Side-chain preferences of a minibinder against a bacterial GIY-YIG domain-containing protein

The target is a bacterial GIY-YIG domain-containing protein, and the sequence used may represent one domain of it. The site combines a helix near the C-terminus with neighboring helical, strand and loop segments, offering both nonpolar and charged side chains to a 93-residue helical minibinder.

Target sequence: MEFSERYKFSDWPNKEIPKVAAGIYAIWNGAELFYCGMSGREMEKNRHKTKYGMVTRLQSHSTGRLSGDQFCVYVANRLVIPSLKQNDLTLFASGELKLDTLTKRYIHNYLEYQYVLVDSSAEAYSIEIKARNGELFGQKPKLNPIGI

Starting binder sequence: QSPMAEFAERIMAAIEKYKDPKELEAALREIIGELMKYYGAEKYKGGMTQDQVVDALLKFKETGDFEYYDQVTNYMMALLSAATDEARRRYLQ

This is the structural model for those sequences.
């Protein structure tokens, strides 16, 4: 099994990713593994769509929008908010600055991703478990939950 | 491959295989029961019950909503982490 090269979120969209595909992706900040996810469940049910799976999950992450995207929430909570300065708080209060915008900026400025396409959701799920447990990359992802 | 990865493969294979909700529920209940027994789920407070896990997986199949997938996957990883910590602690004694 061979992951793609790393791509910058700042270069999104990525034309190399098939528009309808299942797979596993990993998100990195330099040498630190931040997040692993799966996409493309029920490919047979969704083959009629013009976009489905990997491209839709990574597109969602690329937007920085917190609503409906748990990865973006983790980035905002653990990376964006701790780096805010006093002046940023004033801009939030006035409505000139939004957390989604800062989250997108962080993702595009610092994060890269890589992916591998798979033929079955069953294989994809087992690979995600291995990735999250540190078996695949030799480290556990920083942002995926690990405790009860 | 690790036992948890094998359980994950079996779970998703069942979701893909069974179109009848009753057959899927029965298959998932068996797999989740084995998984929870293997990792000693009864030792850990605040987790999901077998019924809750199976229900979330059925809802994931029905709706495609990753919220349900995430609930189950996060619980499975928490069980694996807890069991790994206990095994490491026993080894060091």
């Amino acid at each position: 099994m061979e992951f793609s090269e790393r791509y910058k979120f700042s270069d999104w969209p990525n034309k190399e990713i098939p528009k309808v595909a299942a797979g596993i992706y990993a998100i990195w900040n330099g040498a630190e593994l931040f997040y692993c996810g799966m996409s493309g469940r029920e490919m047979e049910k969704n083959r009629h769509k013009t976009k489905y799976g990997m491209v839709t999950r990574l597109q969602s992450h690329s937007t920085g929008r917190l609503s409906g995207d748990q990865f973006c929430v983790y980035v905002a909570n653990r990376l964006v908010i701790p780096s805010l300065k006093q002046n940023d708080l004033t801009l939030f209060a006035s409505g000139e600055l939004k957390l989604d915008t800062l989250t997108k900026r962080y993702i595009h400025n610092y994060l890269e991703y890589q992916y591998v396409l798979v033929d079955s959701s069953a294989e994809a799920y087992s690979i995600e478990i291995k990735a999250r447990n540190g078996e695949l990359f030799g480290q556990k992802p920083k942002l995926n939950p690990i405790g009860i | 491959q690790s036992p948890m990865a094998e359980f994950a493969e079996r779970i998703m294979a069942a979701i893909e295989k069974y179109k009848d909700p009753k057959e899927l529920e029965a298959a998932l209940r068996e797999i989740i029961g084995e998984l929870m027994k293997y990792y000693g789920a009864e030792k850990y407070k605040g987790g999901m019950t077998q019924d809750q896990v199976v229900d979330a997986l059925l809802k994931f199949k029905e709706t495609g909503d990753f919220e349900y997938y995430d609930q189950v996957t996060n619980y499975m990883m928490a069980l694996l982490s807890a069991a790994t910590d206990e095994a490491r602690r026993r080894y060091l004694q």

All structures and effects on binding are computed rather than measured, and may be mistaken. Each candidate is made from and compared with the baseline, the best design so far. Target residues are labelled as such, and all others belong to the binder.

The first candidate, E16D with S81D, outperforms the starting design in silico and becomes the baseline. On helix 4, Ser81 only grazes target Ile146, whereas Asp81 forms a salt bridge with target Lys140 and a hydrogen bond to the backbone of target Gly147. On helix 1, Asp16 sits near the like charge of target Glu42. Asp81 therefore seems the likelier contributor, although neither mutation is tested alone.

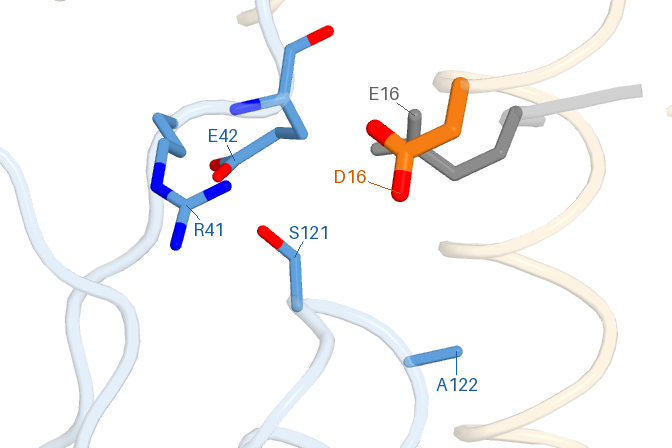
E16D near target Glu42 and Ser121, with the old side chain gray, the new one orange and target residues blue. The close-ups each come from a single predicted structure, whose polar contacts are dashed; the description keeps to bonds found in a majority of the models.

Combining Y69F, N74H and L80Y on helix 4 gives a candidate that scores far below the baseline. Beforehand, Tyr69 and Asn74 hydrogen-bond to target Glu128 and Arg132, respectively, and Leu80 rests against target Asn133. The mutations alter both polar groups and add bulk, but no reliable placement emerges to show which change matters.

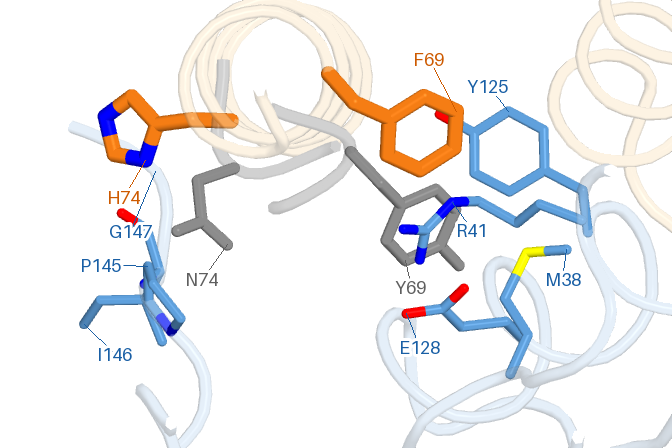
N74H and Y69F with target Met38, Tyr125, Glu128 and Pro145.

With F60D and K61R on helix 3, the design underperforms heavily in silico. Both original residues lie against target Met43. Aspartate is plausibly a poor partner for that nonpolar side chain, though the new complex is too uncertain to confirm this.

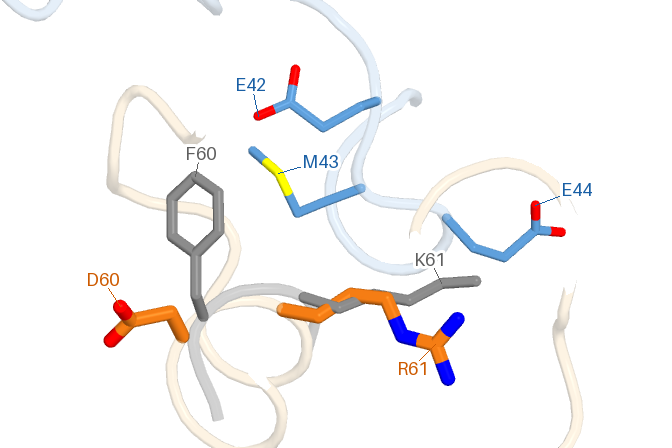
F60D and K61R overlaid on the baseline pose, near target Glu42, Met43 and Glu44.

A candidate carrying E62I, M77K and D81I also scores far below the baseline, and its position on the target is unresolved. Glu62 on helix 3 is peripheral, but Met77 on helix 4 nestles among target Ile129, Arg132 and Asn133. Lysine there would bring positive charge beside the arginine, while Ile81 cannot keep the salt bridge to target Lys140. Either could be costly.

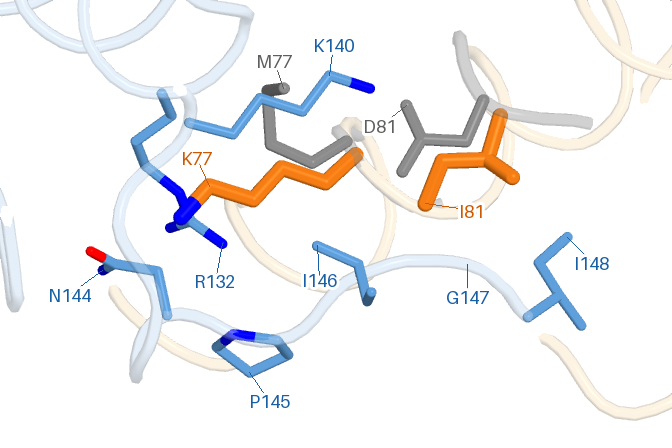
M77K and D81I overlaid on the baseline pose, near target Arg132, Lys140 and Gly147.

On helix 1, A5S with M12F underperforms by a wide margin in silico. Ala5 fits against target Ser126 and Lys130, and Met12 against target Ser121, Ala122 and Tyr125. An added hydroxyl and a rigid ring may disturb this fit, but the candidate has no dependable pose to inspect.

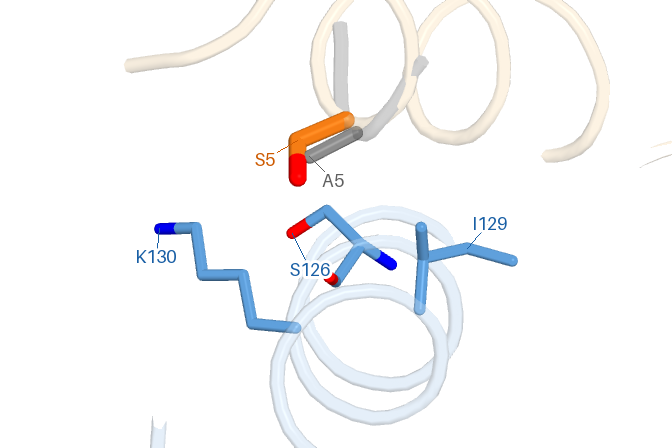
A5S overlaid on the baseline pose, near target Ser126, Ile129 and Lys130.

The helix 4 pair E67W and Y69L scores above the baseline, and both mutations are carried forward. Leu69 keeps the contact with target Tyr125 but gives up target Met38 and the hydrogen bond to target Glu128, so that bond appears dispensable. Met12 and Phe66 now reach target Met38, suggesting that the smaller leucine lets its neighbors settle in. Position 67 only skims the target before and after, though a contribution from tryptophan cannot be excluded.

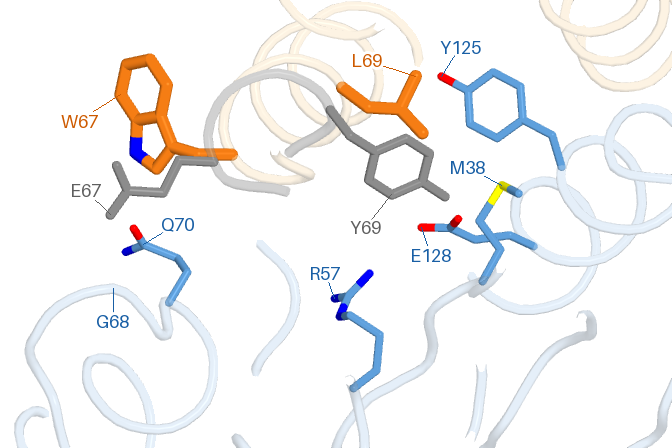
Y69L and E67W with target Met38, Gln70, Tyr125 and Glu128.

Together, Y44L, F66I and T73V score far below the new baseline, with no trustworthy arrangement of the complex. In the baseline, loop residue Tyr44 touches target Ile148, while on helix 4 Phe66 covers target Met38, Ser39 and Arg57, and Thr73 hydrogen-bonds to target Tyr125. Losing two aromatic rings and the threonine hydroxyl could each contribute.

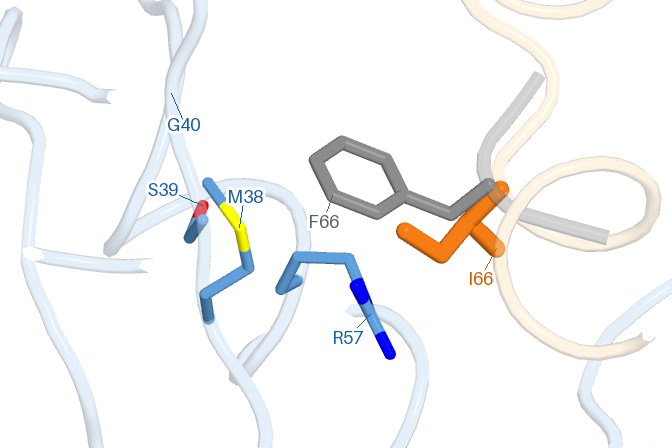
F66I overlaid on the baseline pose, near target Met38, Ser39 and Arg57.

The single mutation F66E underperforms sharply in silico. Glutamate makes a salt bridge with target Arg57 and hydrogen bonds to target Ser39 and the backbone of target Gly40 and Arg41. However, both position 66 and Met12 lose contact with target Met38. The new polar bonds apparently cannot repay the lost nonpolar packing and the cost of stripping water from a charge.

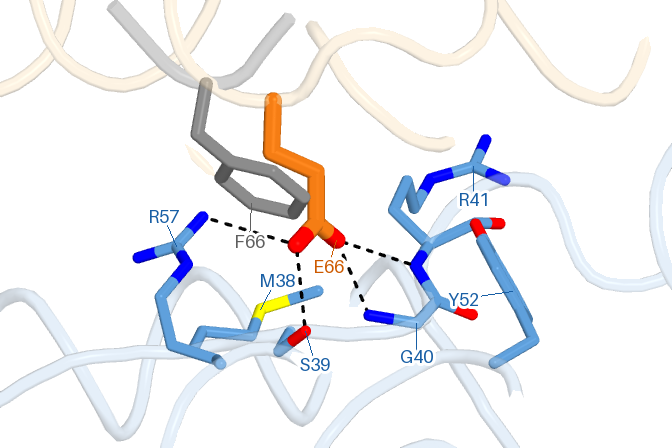
F66E with target Met38, Ser39, Gly40, Arg41 and Arg57.

Pairing M12Q with Y44F leaves the design scoring far below the baseline. Met12 spans target Met38, Ser121, Ala122 and Tyr125, a largely nonpolar patch that may not suit glutamine's amide. The candidate cannot be placed with confidence, and removing the Tyr44 hydroxyl near target Ile148 may also matter.

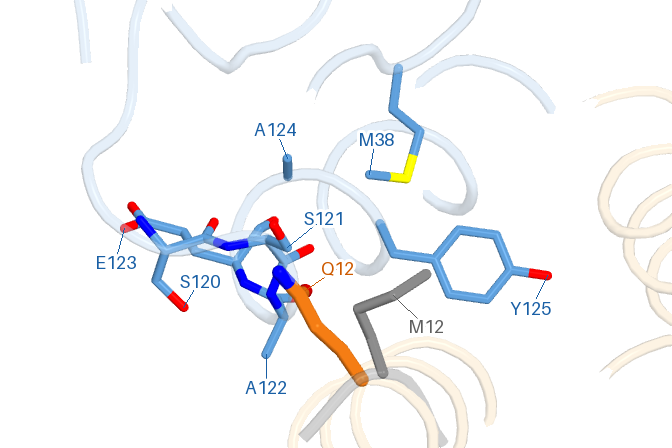
M12Q overlaid on the baseline pose, near target Met38, Ser121, Ala122 and Tyr125.

The candidate with K19D, F60S and F66W outperforms the baseline in silico and replaces it. Trp66 keeps the partners of phenylalanine and extends to target Arg41, consistent with a surface that suits a broad ring. Ser60 hydrogen-bonds to the same arginine, against which Phe60 had rested. In a loop, Asp19 forms a salt bridge with target Lys45, despite approaching target Glu42, whereas Lys19 had no lasting contact. The gain cannot be assigned to any one mutation.

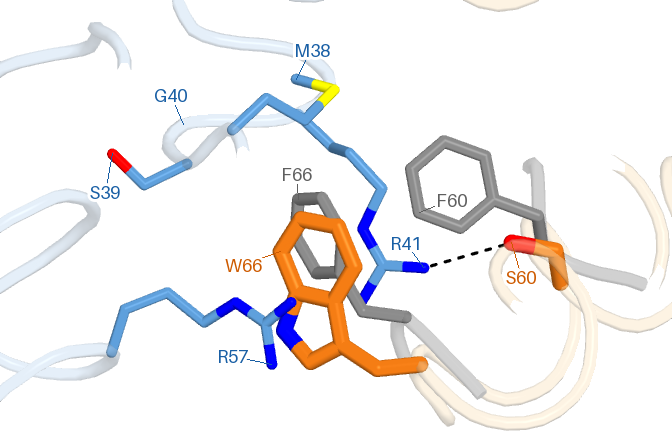
F66W and F60S with target Met38, Ser39, Arg41 and Arg57.

Next, A8L with D70A scores far below the baseline and yields no credible pose. Ala8 on helix 1 lies against target Tyr125 and Ile129, where leucine may be too large. Asp70 on helix 4 only brushes target Arg57 and Gln70, but its charge could still complement the arginine.

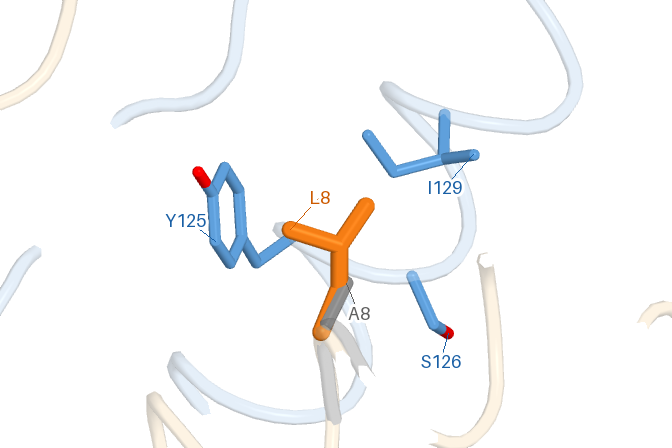
A8L overlaid on the baseline pose, near target Tyr125, Ser126 and Ile129.

Introducing M4F, W66E and N74D makes the design underperform severely in silico. The mutations replace Met4, a helix 1 contact with target Ile129, along with the Trp66 ring and the Asn74 amide that bonds to target Arg132. The resulting geometry is uncertain, but the earlier F66E result makes Glu66 a likely contributor.

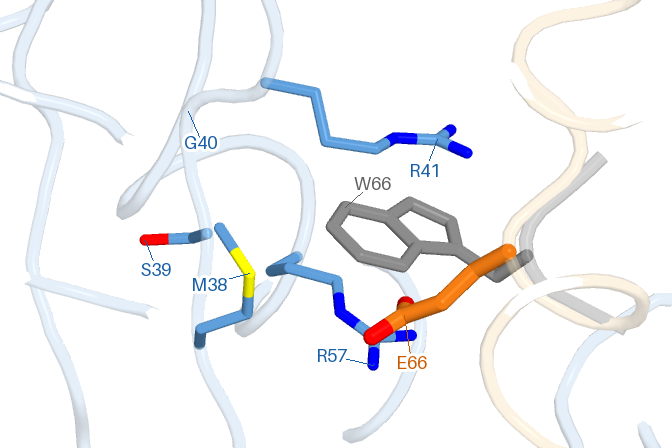
W66E overlaid on the baseline pose, near target Met38, Arg41 and Arg57.

The helix 1 combination E9M and M12L scores far below the baseline. Met9 keeps the contact with target Ala122 and adds target Ser126, while Leu12 exchanges target Met38 for target Arg41. Asp16 and Lys61 also lose their polar bonds to target Glu42. Branched leucine may fit less readily than flexible methionine, although its effect is not isolated.

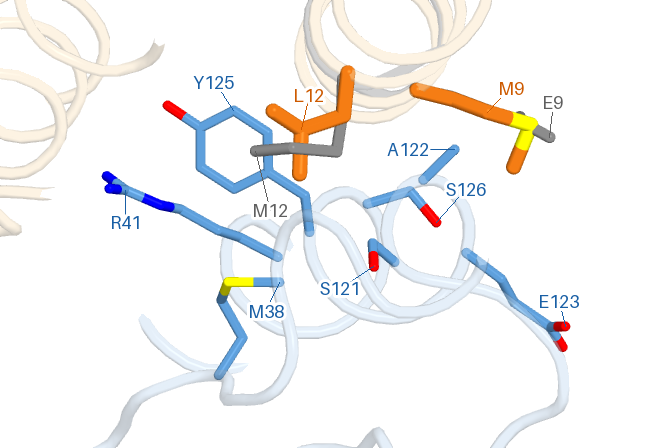
M12L and E9M with target Met38, Arg41, Ala122 and Ser126.

With A8S and D16N, both on helix 1, the design scores far below the baseline. Serine would put a hydroxyl against target Tyr125 and Ile129, where alanine offers only a methyl group. Asparagine removes the charge from Asp16, which hydrogen-bonds to the backbone of target Glu42. Either change could be unfavorable, but the modelled complex is too unreliable to tell.

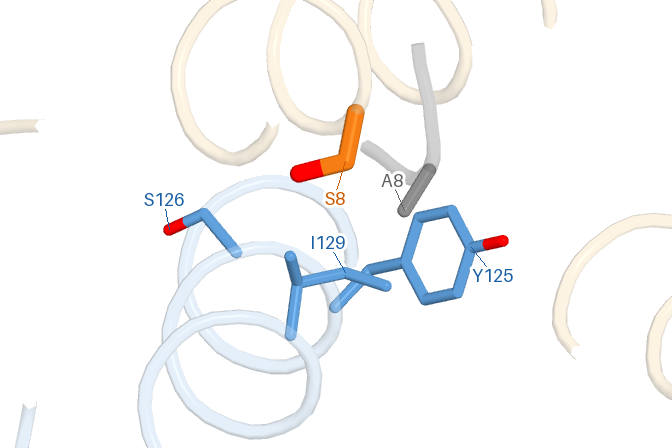
A8S with target Tyr125, Ser126 and Ile129.

When M12F is combined with K61R, the candidate underperforms greatly in silico. Phe12 retains all of methionine's partners and adds target Arg41, so its contacts do not explain the drop. Arg61 lacks the salt bridge that lysine makes with target Glu42, Asp16 loses its bond to that residue's backbone, and Ala8 leaves target Ile129. These changes may reflect a shifted fit.

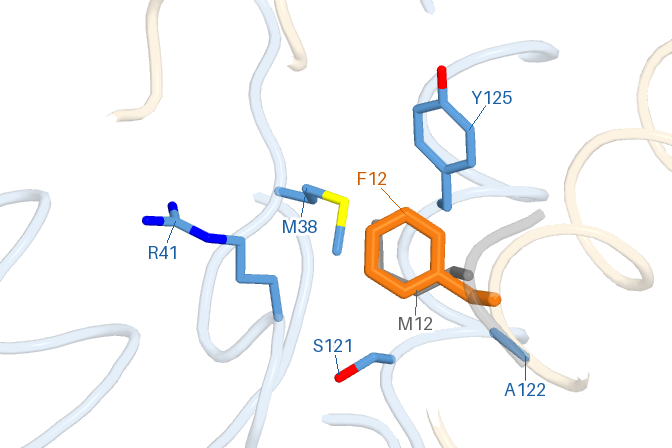
M12F with target Met38, Arg41, Ser121, Ala122 and Tyr125.

On its own, E9K outperforms the baseline in silico and is carried forward. Glu9 on helix 1 touches only target Ala122. Lysine keeps that contact, reaches target Ser126 and forms a salt bridge with target Glu123. The gain probably comes from presenting a positive charge, instead of a negative one, to this acidic spot.

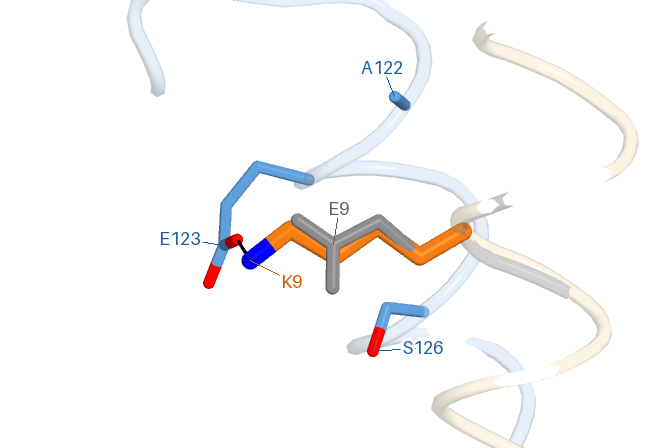
E9K with target Ala122, Glu123 and Ser126.

On helix 4, L69F with M77I scores below the baseline. Phe69 touches target Arg41 and Tyr125 just as leucine does, while Ile77 keeps target Ile129 and Arg132 but loses target Asn133. Target Arg41 also trades its hydrogen bonds with Ser60 and the Gly64 backbone for a salt bridge with Asp70. Either isoleucine's shorter reach or this rearrangement could account for the decline.

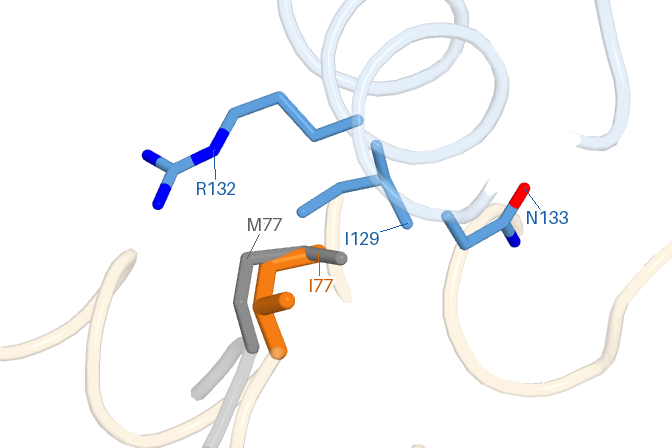
M77I with target Ile129, Arg132 and Asn133.

A candidate with A5D and M76V underperforms by a large margin in silico. Asp5 gains a salt bridge with target Lys130 but loses alanine's contact with target Ile129 and its backbone hydrogen bond to target Ser126. Met4 and Ala8 also part from target Ile129, suggesting that the larger, charged side chain displaces helix 1. On helix 4, Val76 gives up methionine's marginal contact with target Tyr125 and Ile129, which may add to the loss.

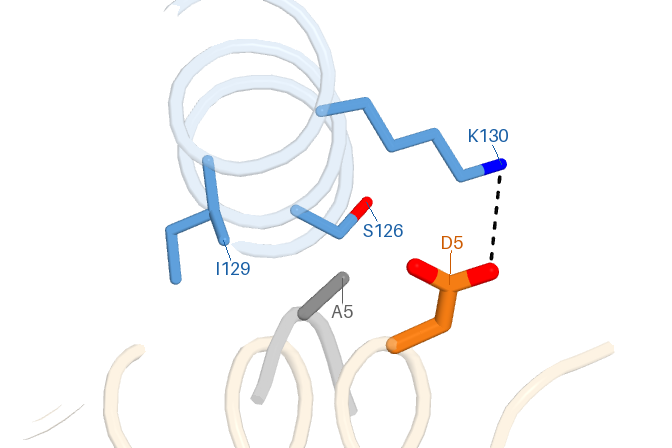
A5D with target Ser126, Ile129 and Lys130.

The best design overall is the E9K candidate, which also carries E16D, K19D, F60S, F66W, E67W, Y69L and S81D. It scores far above the starting design, and its interface is predicted with confidence.

Final binder sequence: QSPMAEFAKRIMAAIDKYDDPKELEAALREIIGELMKYYGAEKYKGGMTQDQVVDALLKSKETGDWWYLDQVTNYMMALLDAATDEARRRYLQ

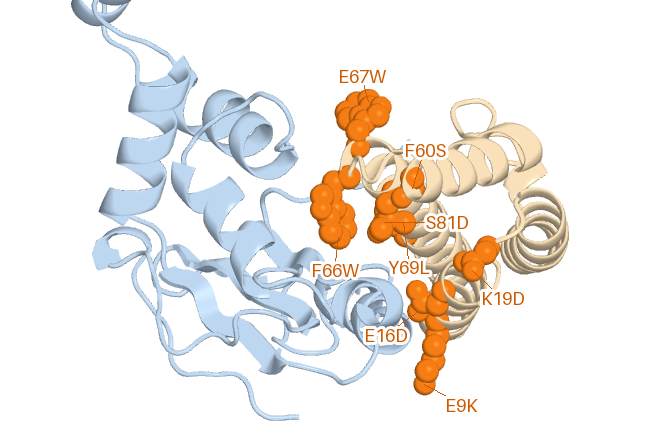
The final complex, with the target pale blue, the binder pale orange and side chains that differ from the start shown as orange spheres.

The predictions favor a binder whose helices 1 and 4 cover target Met38, Tyr125 and Ile129 with closely fitting nonpolar side chains. That means small alanines at positions 5 and 8, flexible methionines at 4, 12 and 77, leucine at 69 and a broad aromatic ring at 66. Thr73 and Asn74 supply hydrogen bonds to target Tyr125 and Arg132.

Around this core, the predictions favor complementary charges and hydrogen bonds: Lys9 for target Glu123, Asp19 for target Lys45, Ser60 for target Arg41, Lys61 for target Glu42, Asp70 for target Arg57 and Asp81 for target Lys140. They argue against added bulk or polarity at positions 5 and 8, replacement of Met12 or Met77, and salt bridges gained at the expense of nonpolar packing. Only the benefit of Lys9 and the cost of Glu66 rest on single mutations; the other preferences are inferred from combined changes and modelled contacts.